# Mutations in a minibinder against a bacterial nitrite reductase small subunit

The binder covered a largely acidic surface on the small subunit of a bacterial nitrite reductase (NAD(P)H). Formed by strands, loops and a short helical segment, the site combined carboxylates and accessible backbone groups with a small hydrophobic patch of valine, proline and leucine. Every structure and binding outcome described here was computed, and none was measured.

Target sequence: MSWISVCGIDDVSEDEPKAVEINDKKIGVFVIDENYFAIENVCPHAFALLTEGVIEDQTVECPLHEAIFDIQTGQLKSGPGCRDLCTYPVRVEDQQIQIQL

Starting binder sequence (76 residues): GPPSKIERKHLAQRVAMAYFEPIKDIPMTRAQKAAAAEEIAALTVAEAERLLGDRLTPKEVRQVQRYARYLVFGPQ

Folding the sequences together gives this model.
């Protein structure tokens, strides 16, 4: 298991999360209170990208549907029933955000 | 207090649906659908800004554009 650099810390902010693709996995990188989180970026029932959704507090609402997910845990919090999102370990090293698959 | 980001999204989507409703059953080519989605998005941004008394952010505008395409082209 290796750490993969995906972007610089300046490439992501609380209002502008970063969509990345690693080994054909679409992952969204989010910032909450200077902490970084990586979650599956595709809403489970649509091709919609969660990084394009509405971020409020610690949640993101799908841009096309009313599903709301917890950014820290990937858990579905409200809206249409669907599975939780996968999450990925994140760290910062040398001003780079790294994800472990 | 002022509407939340989620409430702003829901308002804009209701506006987009209102602009889509009159044309929902009209057969259209793919080019006509693209033009309709662009027009619905532009009308929606203008009306949502009027209703809110506030400008939509660039991200909110992109969200409206994506939703308009979703309405016109249908779910994938």

In binder helix 1, Lys5 formed a salt bridge with target Asp15, while Ile6, Lys9 and His10 converged on target Glu61 and Gln13 hydrogen-bonded to the backbone of target Pro63. In helix 3, Lys59 and Gln63 bonded to the target backbone around Gly53, Arg66 paired with target Glu52, and Tyr70 rested against target Leu64. Each candidate was made from, and compared with, the best design so far, termed the parent.

## Candidate 1: S4T

S4T left predicted affinity essentially unchanged. Binder Ser4, in the loop before helix 1, only grazed target Glu56. Threonine, larger by a methyl group, lay more closely against it without evident benefit, and the parent was retained.

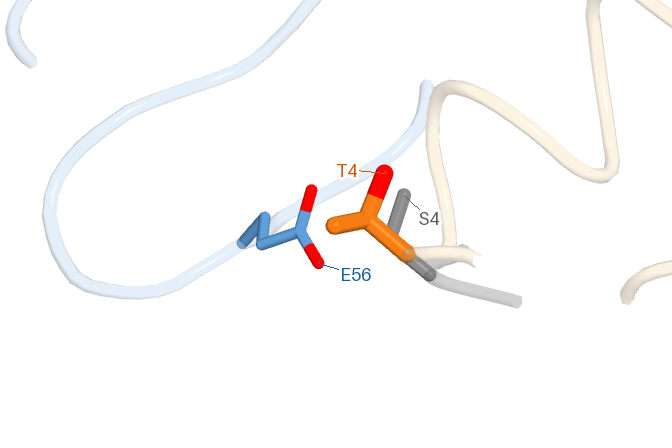
The S4T mutation beside target Glu56, with the old side chain in gray, the new one in orange and the target residue in blue. Dashes in these pictures mark polar contacts in a single prediction; the text goes by what most predictions agree on, which may be fewer bonds.

## Candidate 2: Q76S

With Q76S, the candidate matched the parent in silico and was not adopted. The binder's C-terminal Gln76 had no persistent target contact, and serine merely brushed target Phe47, suggesting a peripheral position.

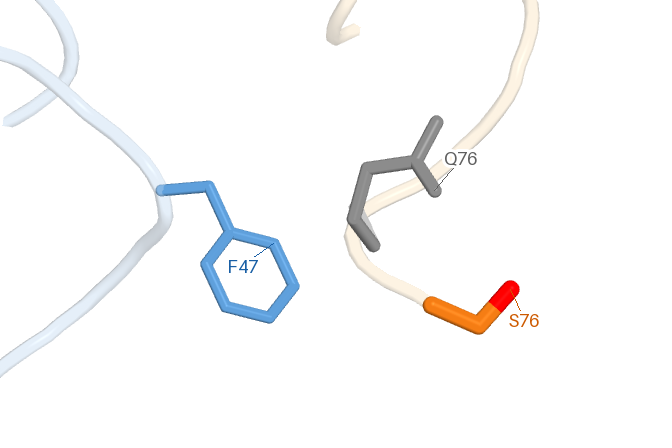
The Q76S mutation with target Phe47.

## Candidate 3: I6V

Predicted affinity decreased with I6V. Binder Ile6 in helix 1 had packed against target Val54 and Glu61, whereas the valine candidate could not be placed reliably on the target. Valine is one carbon smaller and may have lacked the reach to fill this space. Isoleucine was kept.

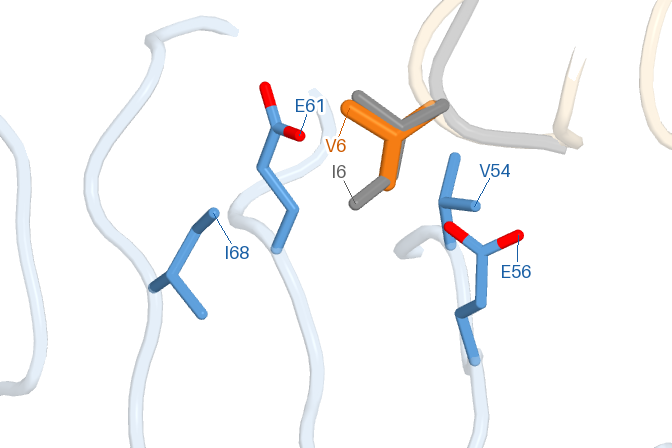
The I6V mutation among target Val54, Glu56, Glu61 and Ile68.

## Candidate 4: Q63V

Q63V made no appreciable difference to predicted affinity. Binder Gln63 in helix 3 had hydrogen-bonded to the backbone of target Glu52 and Gly53. Valine, whose side chain cannot form such bonds, only skimmed target Glu52 and Pro63, so the bonds appeared dispensable. The parent was unchanged.

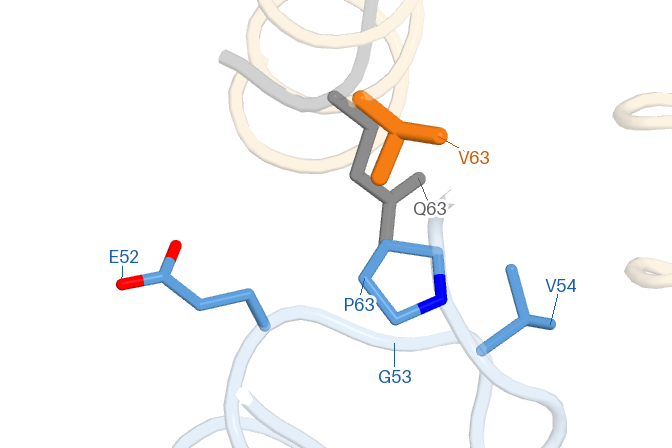
The Q63V mutation with target Glu52, Gly53, Val54 and Pro63.

## Candidate 5: S4H

The S4H candidate greatly underperformed the parent in silico and was discarded. Binder Ser4 had made marginal contact with target Glu56, and with histidine no dependable binding mode emerged. Since threonine was tolerated, the ring may have been too bulky for this loop position.

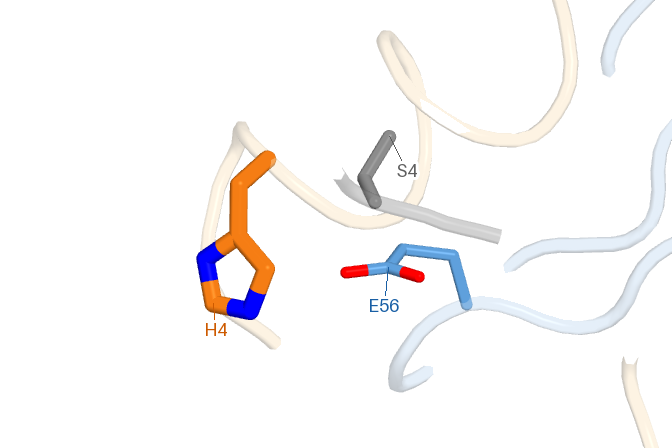
The S4H mutation beside target Glu56.

## Candidate 6: Q63G

Predicted affinity held steady with Q63G, which was not carried forward. Glycine gave up binder Gln63's hydrogen bonds to the backbone of target Glu52 and Gly53 and made no lasting contact of its own. Together with Q63V, this implied that the side chain contributed little, perhaps because exposed polar groups bond just as readily to water.

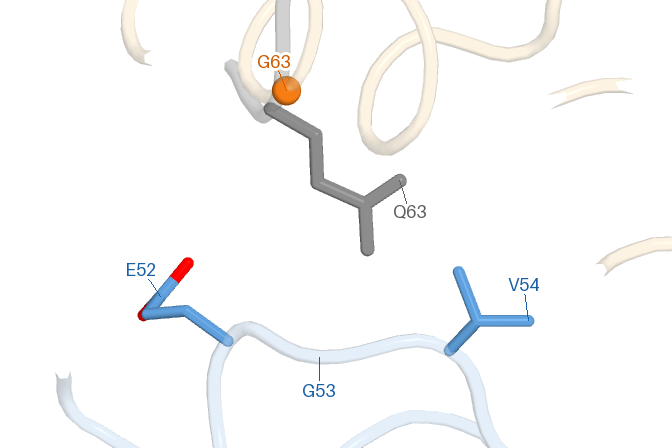
The Q63G mutation with target Glu52, Gly53 and Val54.

## Candidate 7: K9R

K9R sharply decreased predicted affinity. Binder Lys9 in helix 1 had lain against target Val54, Glu61 and Pro63, formed a salt bridge with that glutamate, and hydrogen-bonded to the backbone of target Cys62 and His65. Arginine preserved the charge but yielded no reliable complex. Its broad, flat guanidinium group probably could not fit a site suited to a compact ammonium group, and lysine was kept.

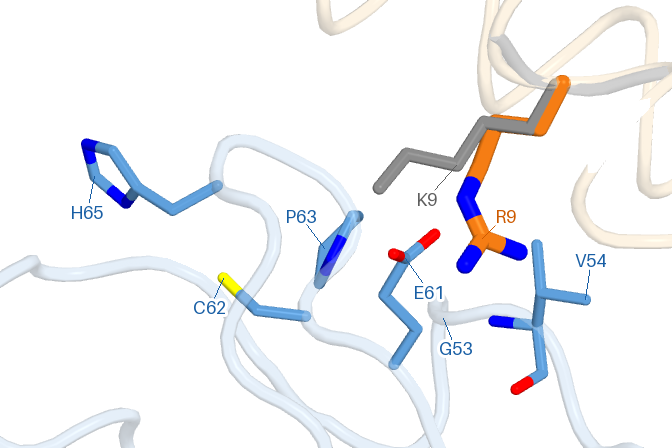
The K9R variant laid onto the parent's pose, with target Gly53, Val54, Glu61, Cys62, Pro63 and His65.

## Candidate 8: S4T and Y67S

When S4T was combined with Y67S, predicted affinity was lower, and the pair was dropped. In the parent, binder Ser4 lightly touched target Glu56, as Tyr67 in helix 3 did target Leu64; the candidate's placement was uncertain. S4T alone had been neutral, which pointed to Y67S, although so faint a tyrosine contact did not readily explain the loss.

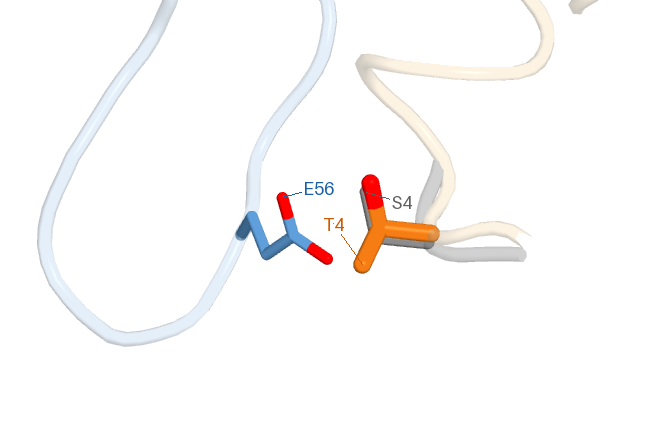
The S4T mutation of candidate 8 beside target Glu56.

## Candidate 9: Q13H

Predicted affinity increased with Q13H, and this candidate became the parent. Binder Gln13 in helix 1 had hydrogen-bonded to the backbone of target Pro63, whereas histidine only grazed target Pro63 and Leu64. Elsewhere, binder Ser4 gained a hydrogen bond to target Glu56. The local contacts did not account for the improvement, though a small shift in the seating of the helix may have contributed.

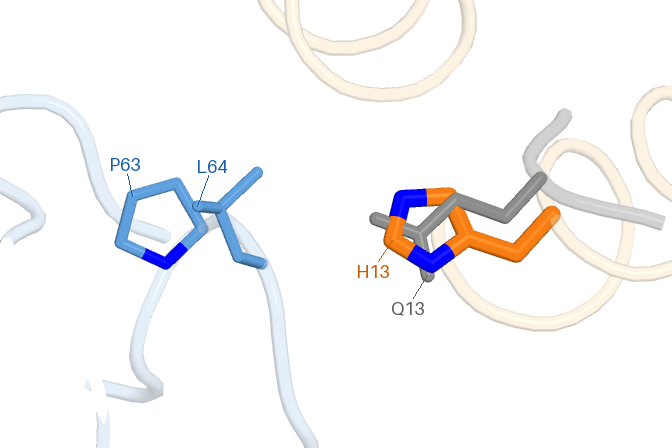
The Q13H mutation with target Pro63 and Leu64.

## Candidate 10: S4T

On the parent carrying Q13H, S4T left predicted affinity about the same. Binder Ser4's hydrogen bond to target Glu56 gave way to threonine packing against that residue. The exchange was apparently even, and serine stayed.

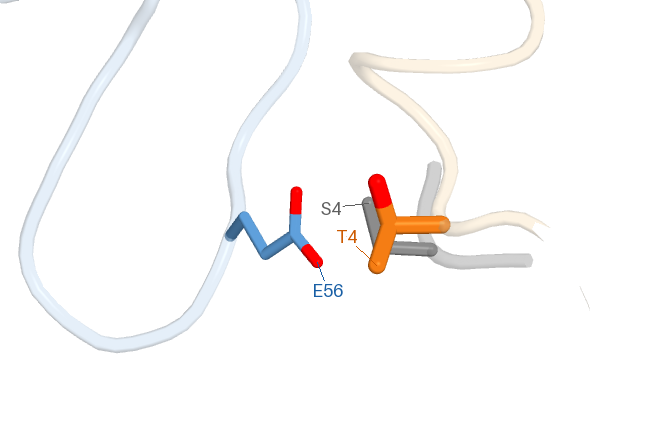
The S4T mutation of candidate 10 beside target Glu56.

## Candidate 11: S4F

Predicted affinity was far lower with S4F, which was rejected. Phenylalanine lacks the hydroxyl of binder Ser4, which had bonded to target Glu56, and no well-defined complex was obtained. Because threonine had lost that bond without penalty, ring bulk was the likelier cause, as with histidine.

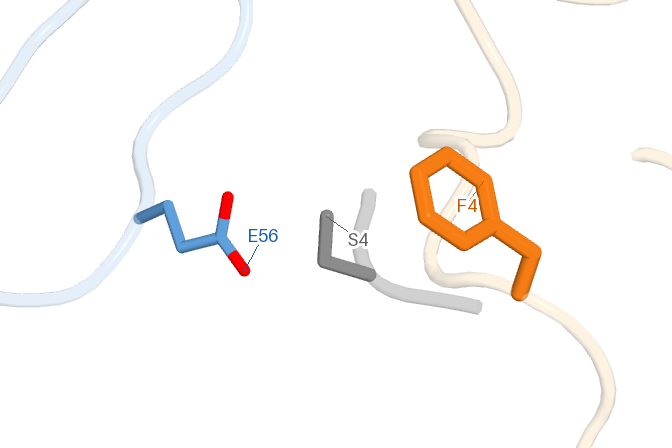
The S4F variant laid onto the parent's pose, beside target Glu56.

## Candidate 12: R62K

The R62K candidate performed on a par with the parent in silico. Binder Arg62 in helix 3 had just reached target Glu52, and lysine made no consistent contact. Binder Lys9 also lost its packing against target Pro63, while binder Lys59 lost its bond to the backbone of target Thr51 and its packing against target Glu52. These losses seemed to cost little, but the parent was retained.

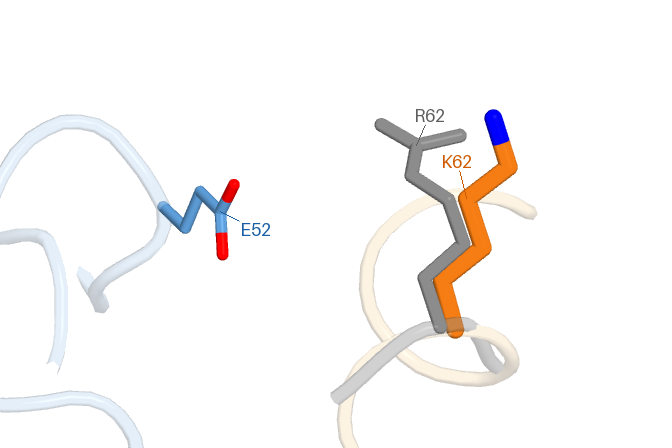
The R62K mutation beside target Glu52.

## Candidate 13: K5V

K5V caused a large decrease in predicted affinity and was discarded. Binder Lys5, early in helix 1, had formed a salt bridge with target Asp15. With short, uncharged valine, the binder had no clear position on the target, suggesting that the ion pair helped anchor this end of the helix.

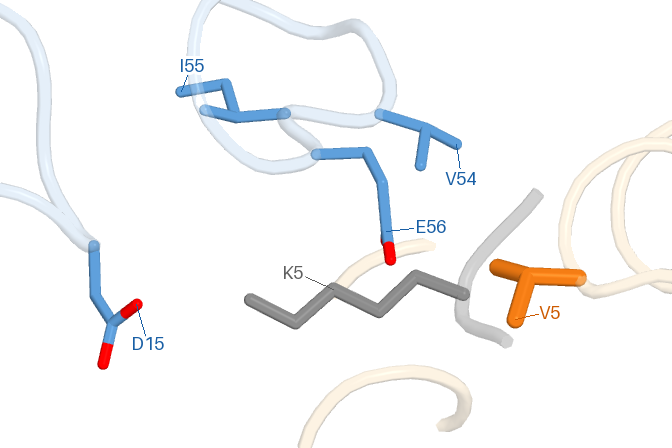
The K5V mutation with target Asp15, Val54, Ile55 and Glu56.

## Candidate 14: I6R and E39R

Together, I6R and E39R produced little change in predicted affinity, and neither was kept. Binder Ile6 had packed against target Val54, Glu56 and Glu61. Arginine there formed salt bridges with both glutamates, hydrogen-bonded to target Thr59 and lay against target Glu61 and Ile68. Binder position 39, in helix 2, had no stable target contact before or after.

Binder His13 also gained a bond to the backbone of target Pro63 and packing against target Leu64, while binder Ser4 lost its bond to target Glu56. The cost of stripping water from charged groups may have offset the added interactions, although the two mutations were not tested separately.

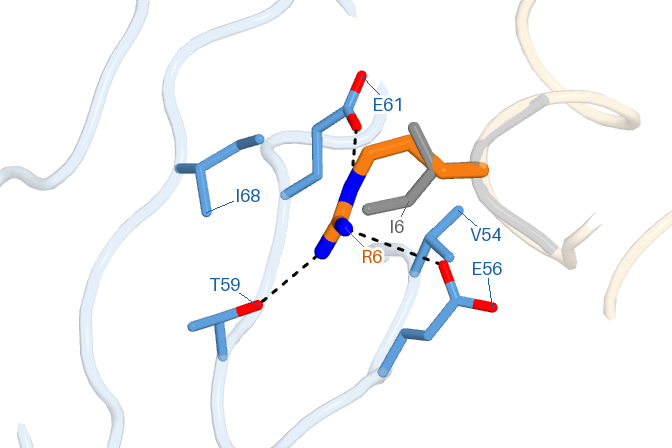
The I6R mutation among target Val54, Glu56, Thr59, Glu61 and Ile68.

## Candidate 15: I6W and K9L

The candidate bearing I6W and K9L underperformed in silico by a wide margin and was set aside. Binder Ile6 and Lys9 had both contacted target Val54 and Glu61, but their replacements gave no trustworthy arrangement. Leucine could supply neither lysine's salt bridge nor its bonds to the target backbone, and tryptophan may have crowded the site. Either mutation could have been responsible.

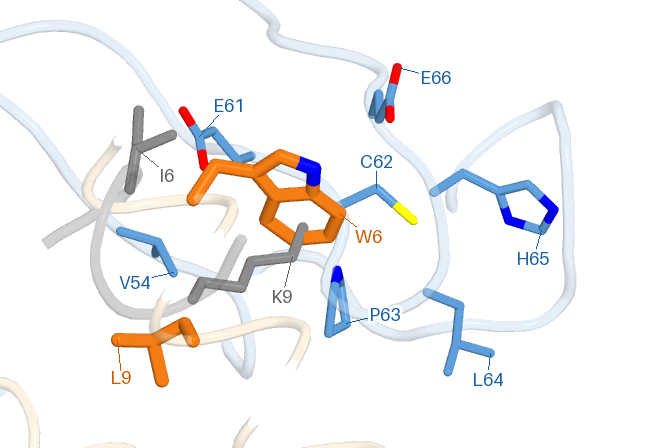
The I6W and K9L mutations with target Val54 and the stretch from Glu61 to Glu66.

## Candidate 16: H13Y and Q63N

Predicted affinity with H13Y and Q63N was similar to that of the parent, which stayed in place. Where binder His13 had brushed target Pro63 and Leu64, tyrosine packed against the proline and hydrogen-bonded to its backbone. Binder Asn63 preserved glutamine's bond to the backbone of target Glu52. A larger ring and a shorter amide thus seemed acceptable together, without net advantage.

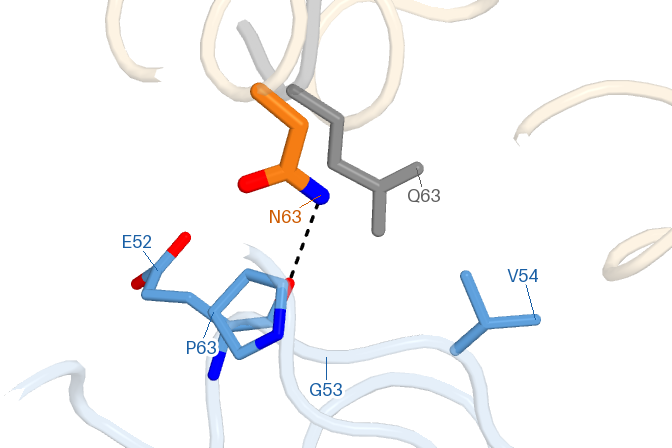
The Q63N mutation with target Glu52, Gly53, Val54 and Pro63.

## Candidate 17: S4T and R66L

With S4T and R66L, predicted affinity was far higher, and both mutations passed into the new parent. Binder Arg66 in helix 3 had packed against target Glu52, Pro63 and Leu64 and formed a salt bridge with the glutamate; leucine kept only the proline and leucine contacts. Binder Thr4 grazed target Glu56 in place of serine's hydrogen bond, and binder Lys9 lost its packing against target Glu61 and Pro63 while keeping its polar interactions.

S4T alone had been neutral on the same parent, so R66L most likely drove the gain. A compact hydrocarbon side chain plausibly suited the nonpolar patch better than a flexible, charged one, even at the price of a salt bridge.

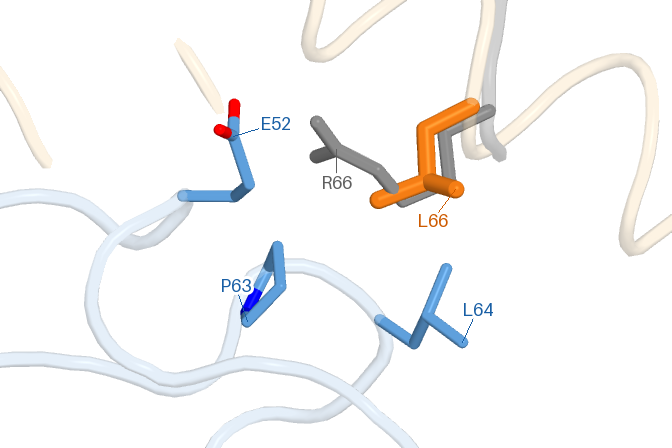
The R66L mutation with target Glu52, Pro63 and Leu64.

## Candidate 18: K5H and Y67A

Introducing K5H and Y67A greatly decreased predicted affinity, so the parent was kept. Binder Lys5 had paired with target Asp15, lain against target Val54 and made a backbone hydrogen bond to target Glu56, while binder Tyr67 packed against target Leu64. The candidate could not be positioned with confidence. Shorter, mostly neutral histidine probably could not sustain the salt bridge, and alanine removed the aromatic ring, but their separate effects were unresolved.

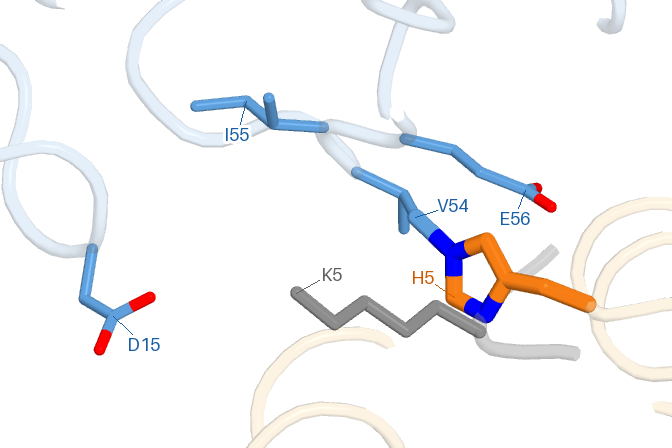
The K5H mutation with target Asp15, Val54, Ile55 and Glu56.

## Candidate 19: K59Y and Y67H

The combination of K59Y and Y67H, both in helix 3, strongly underperformed the parent in silico and was not adopted. Binder Lys59 had hydrogen-bonded to the backbone of target Asp15, Thr51 and Gly53 and rested on target Glu52, and binder Tyr67 had lain against target Leu64. No convincing complex remained. Loss of the lysine's ammonium group, a more polar ring beside the target leucine, or both could have explained the result.

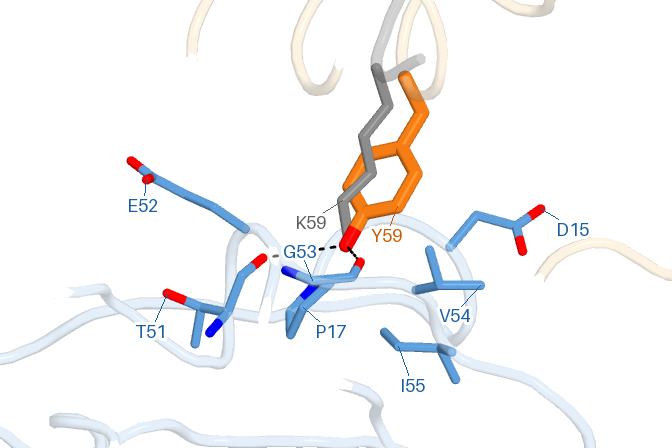
The K59Y mutation with target Asp15, Pro17 and the stretch from Thr51 to Ile55.

## Final design: S4T, Q13H and R66L

Candidate 17 was the best design overall, with a confidently modelled interface and far higher predicted affinity than the starting binder.

Final binder sequence: GPPTKIERKHLAHRVAMAYFEPIKDIPMTRAQKAAAAEEIAALTVAEAERLLGDRLTPKEVRQVQLYARYLVFGPQ

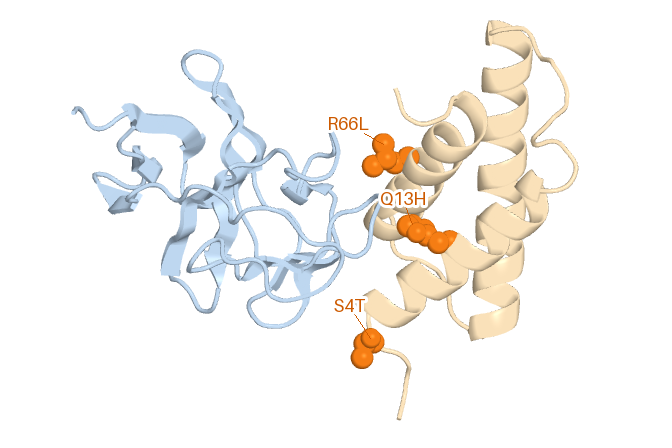
The whole final complex, with the target in pale blue, the binder in pale orange and the side chains that differ from the start as orange spheres.

The predictions favored lysines facing the target's carboxylates and exposed backbone. Binder Lys9 engaged target Glu61 and the backbone of target Cys62 and His65, and even arginine could not replace it. Binder Lys5 paired with target Asp15, and binder Lys59 bonded to the backbone of target Asp15, Thr51 and Gly53, although its contribution was never isolated. Binder position 6 appeared to need at least isoleucine's reach toward target Glu61, which also hydrogen-bonded to the untested binder His10.

Over target Pro63 and Leu64, the predictions favored nonpolar or ring-bearing side chains: leucine at binder position 66, histidine or possibly tyrosine at 13, and probably tyrosine at 67. Binder Tyr70, never varied, also covered target Leu64 and hydrogen-bonded to target His65. Binder position 63 was permissive, and binder Arg62, which finally formed salt bridges with target Glu16 and Glu52, had been replaceable by lysine in an earlier parent.

The predictions argued against placing rings at binder position 4, where serine or threonine sufficed, shortening binder Ile6, or replacing binder Lys5, Lys9 or, less certainly, Lys59 and Tyr67. Extra salt bridges were no guarantee of higher predicted affinity on this acidic surface; the favored binder kept its lysine anchors and met the target's hydrophobic patch with hydrophobic side chains.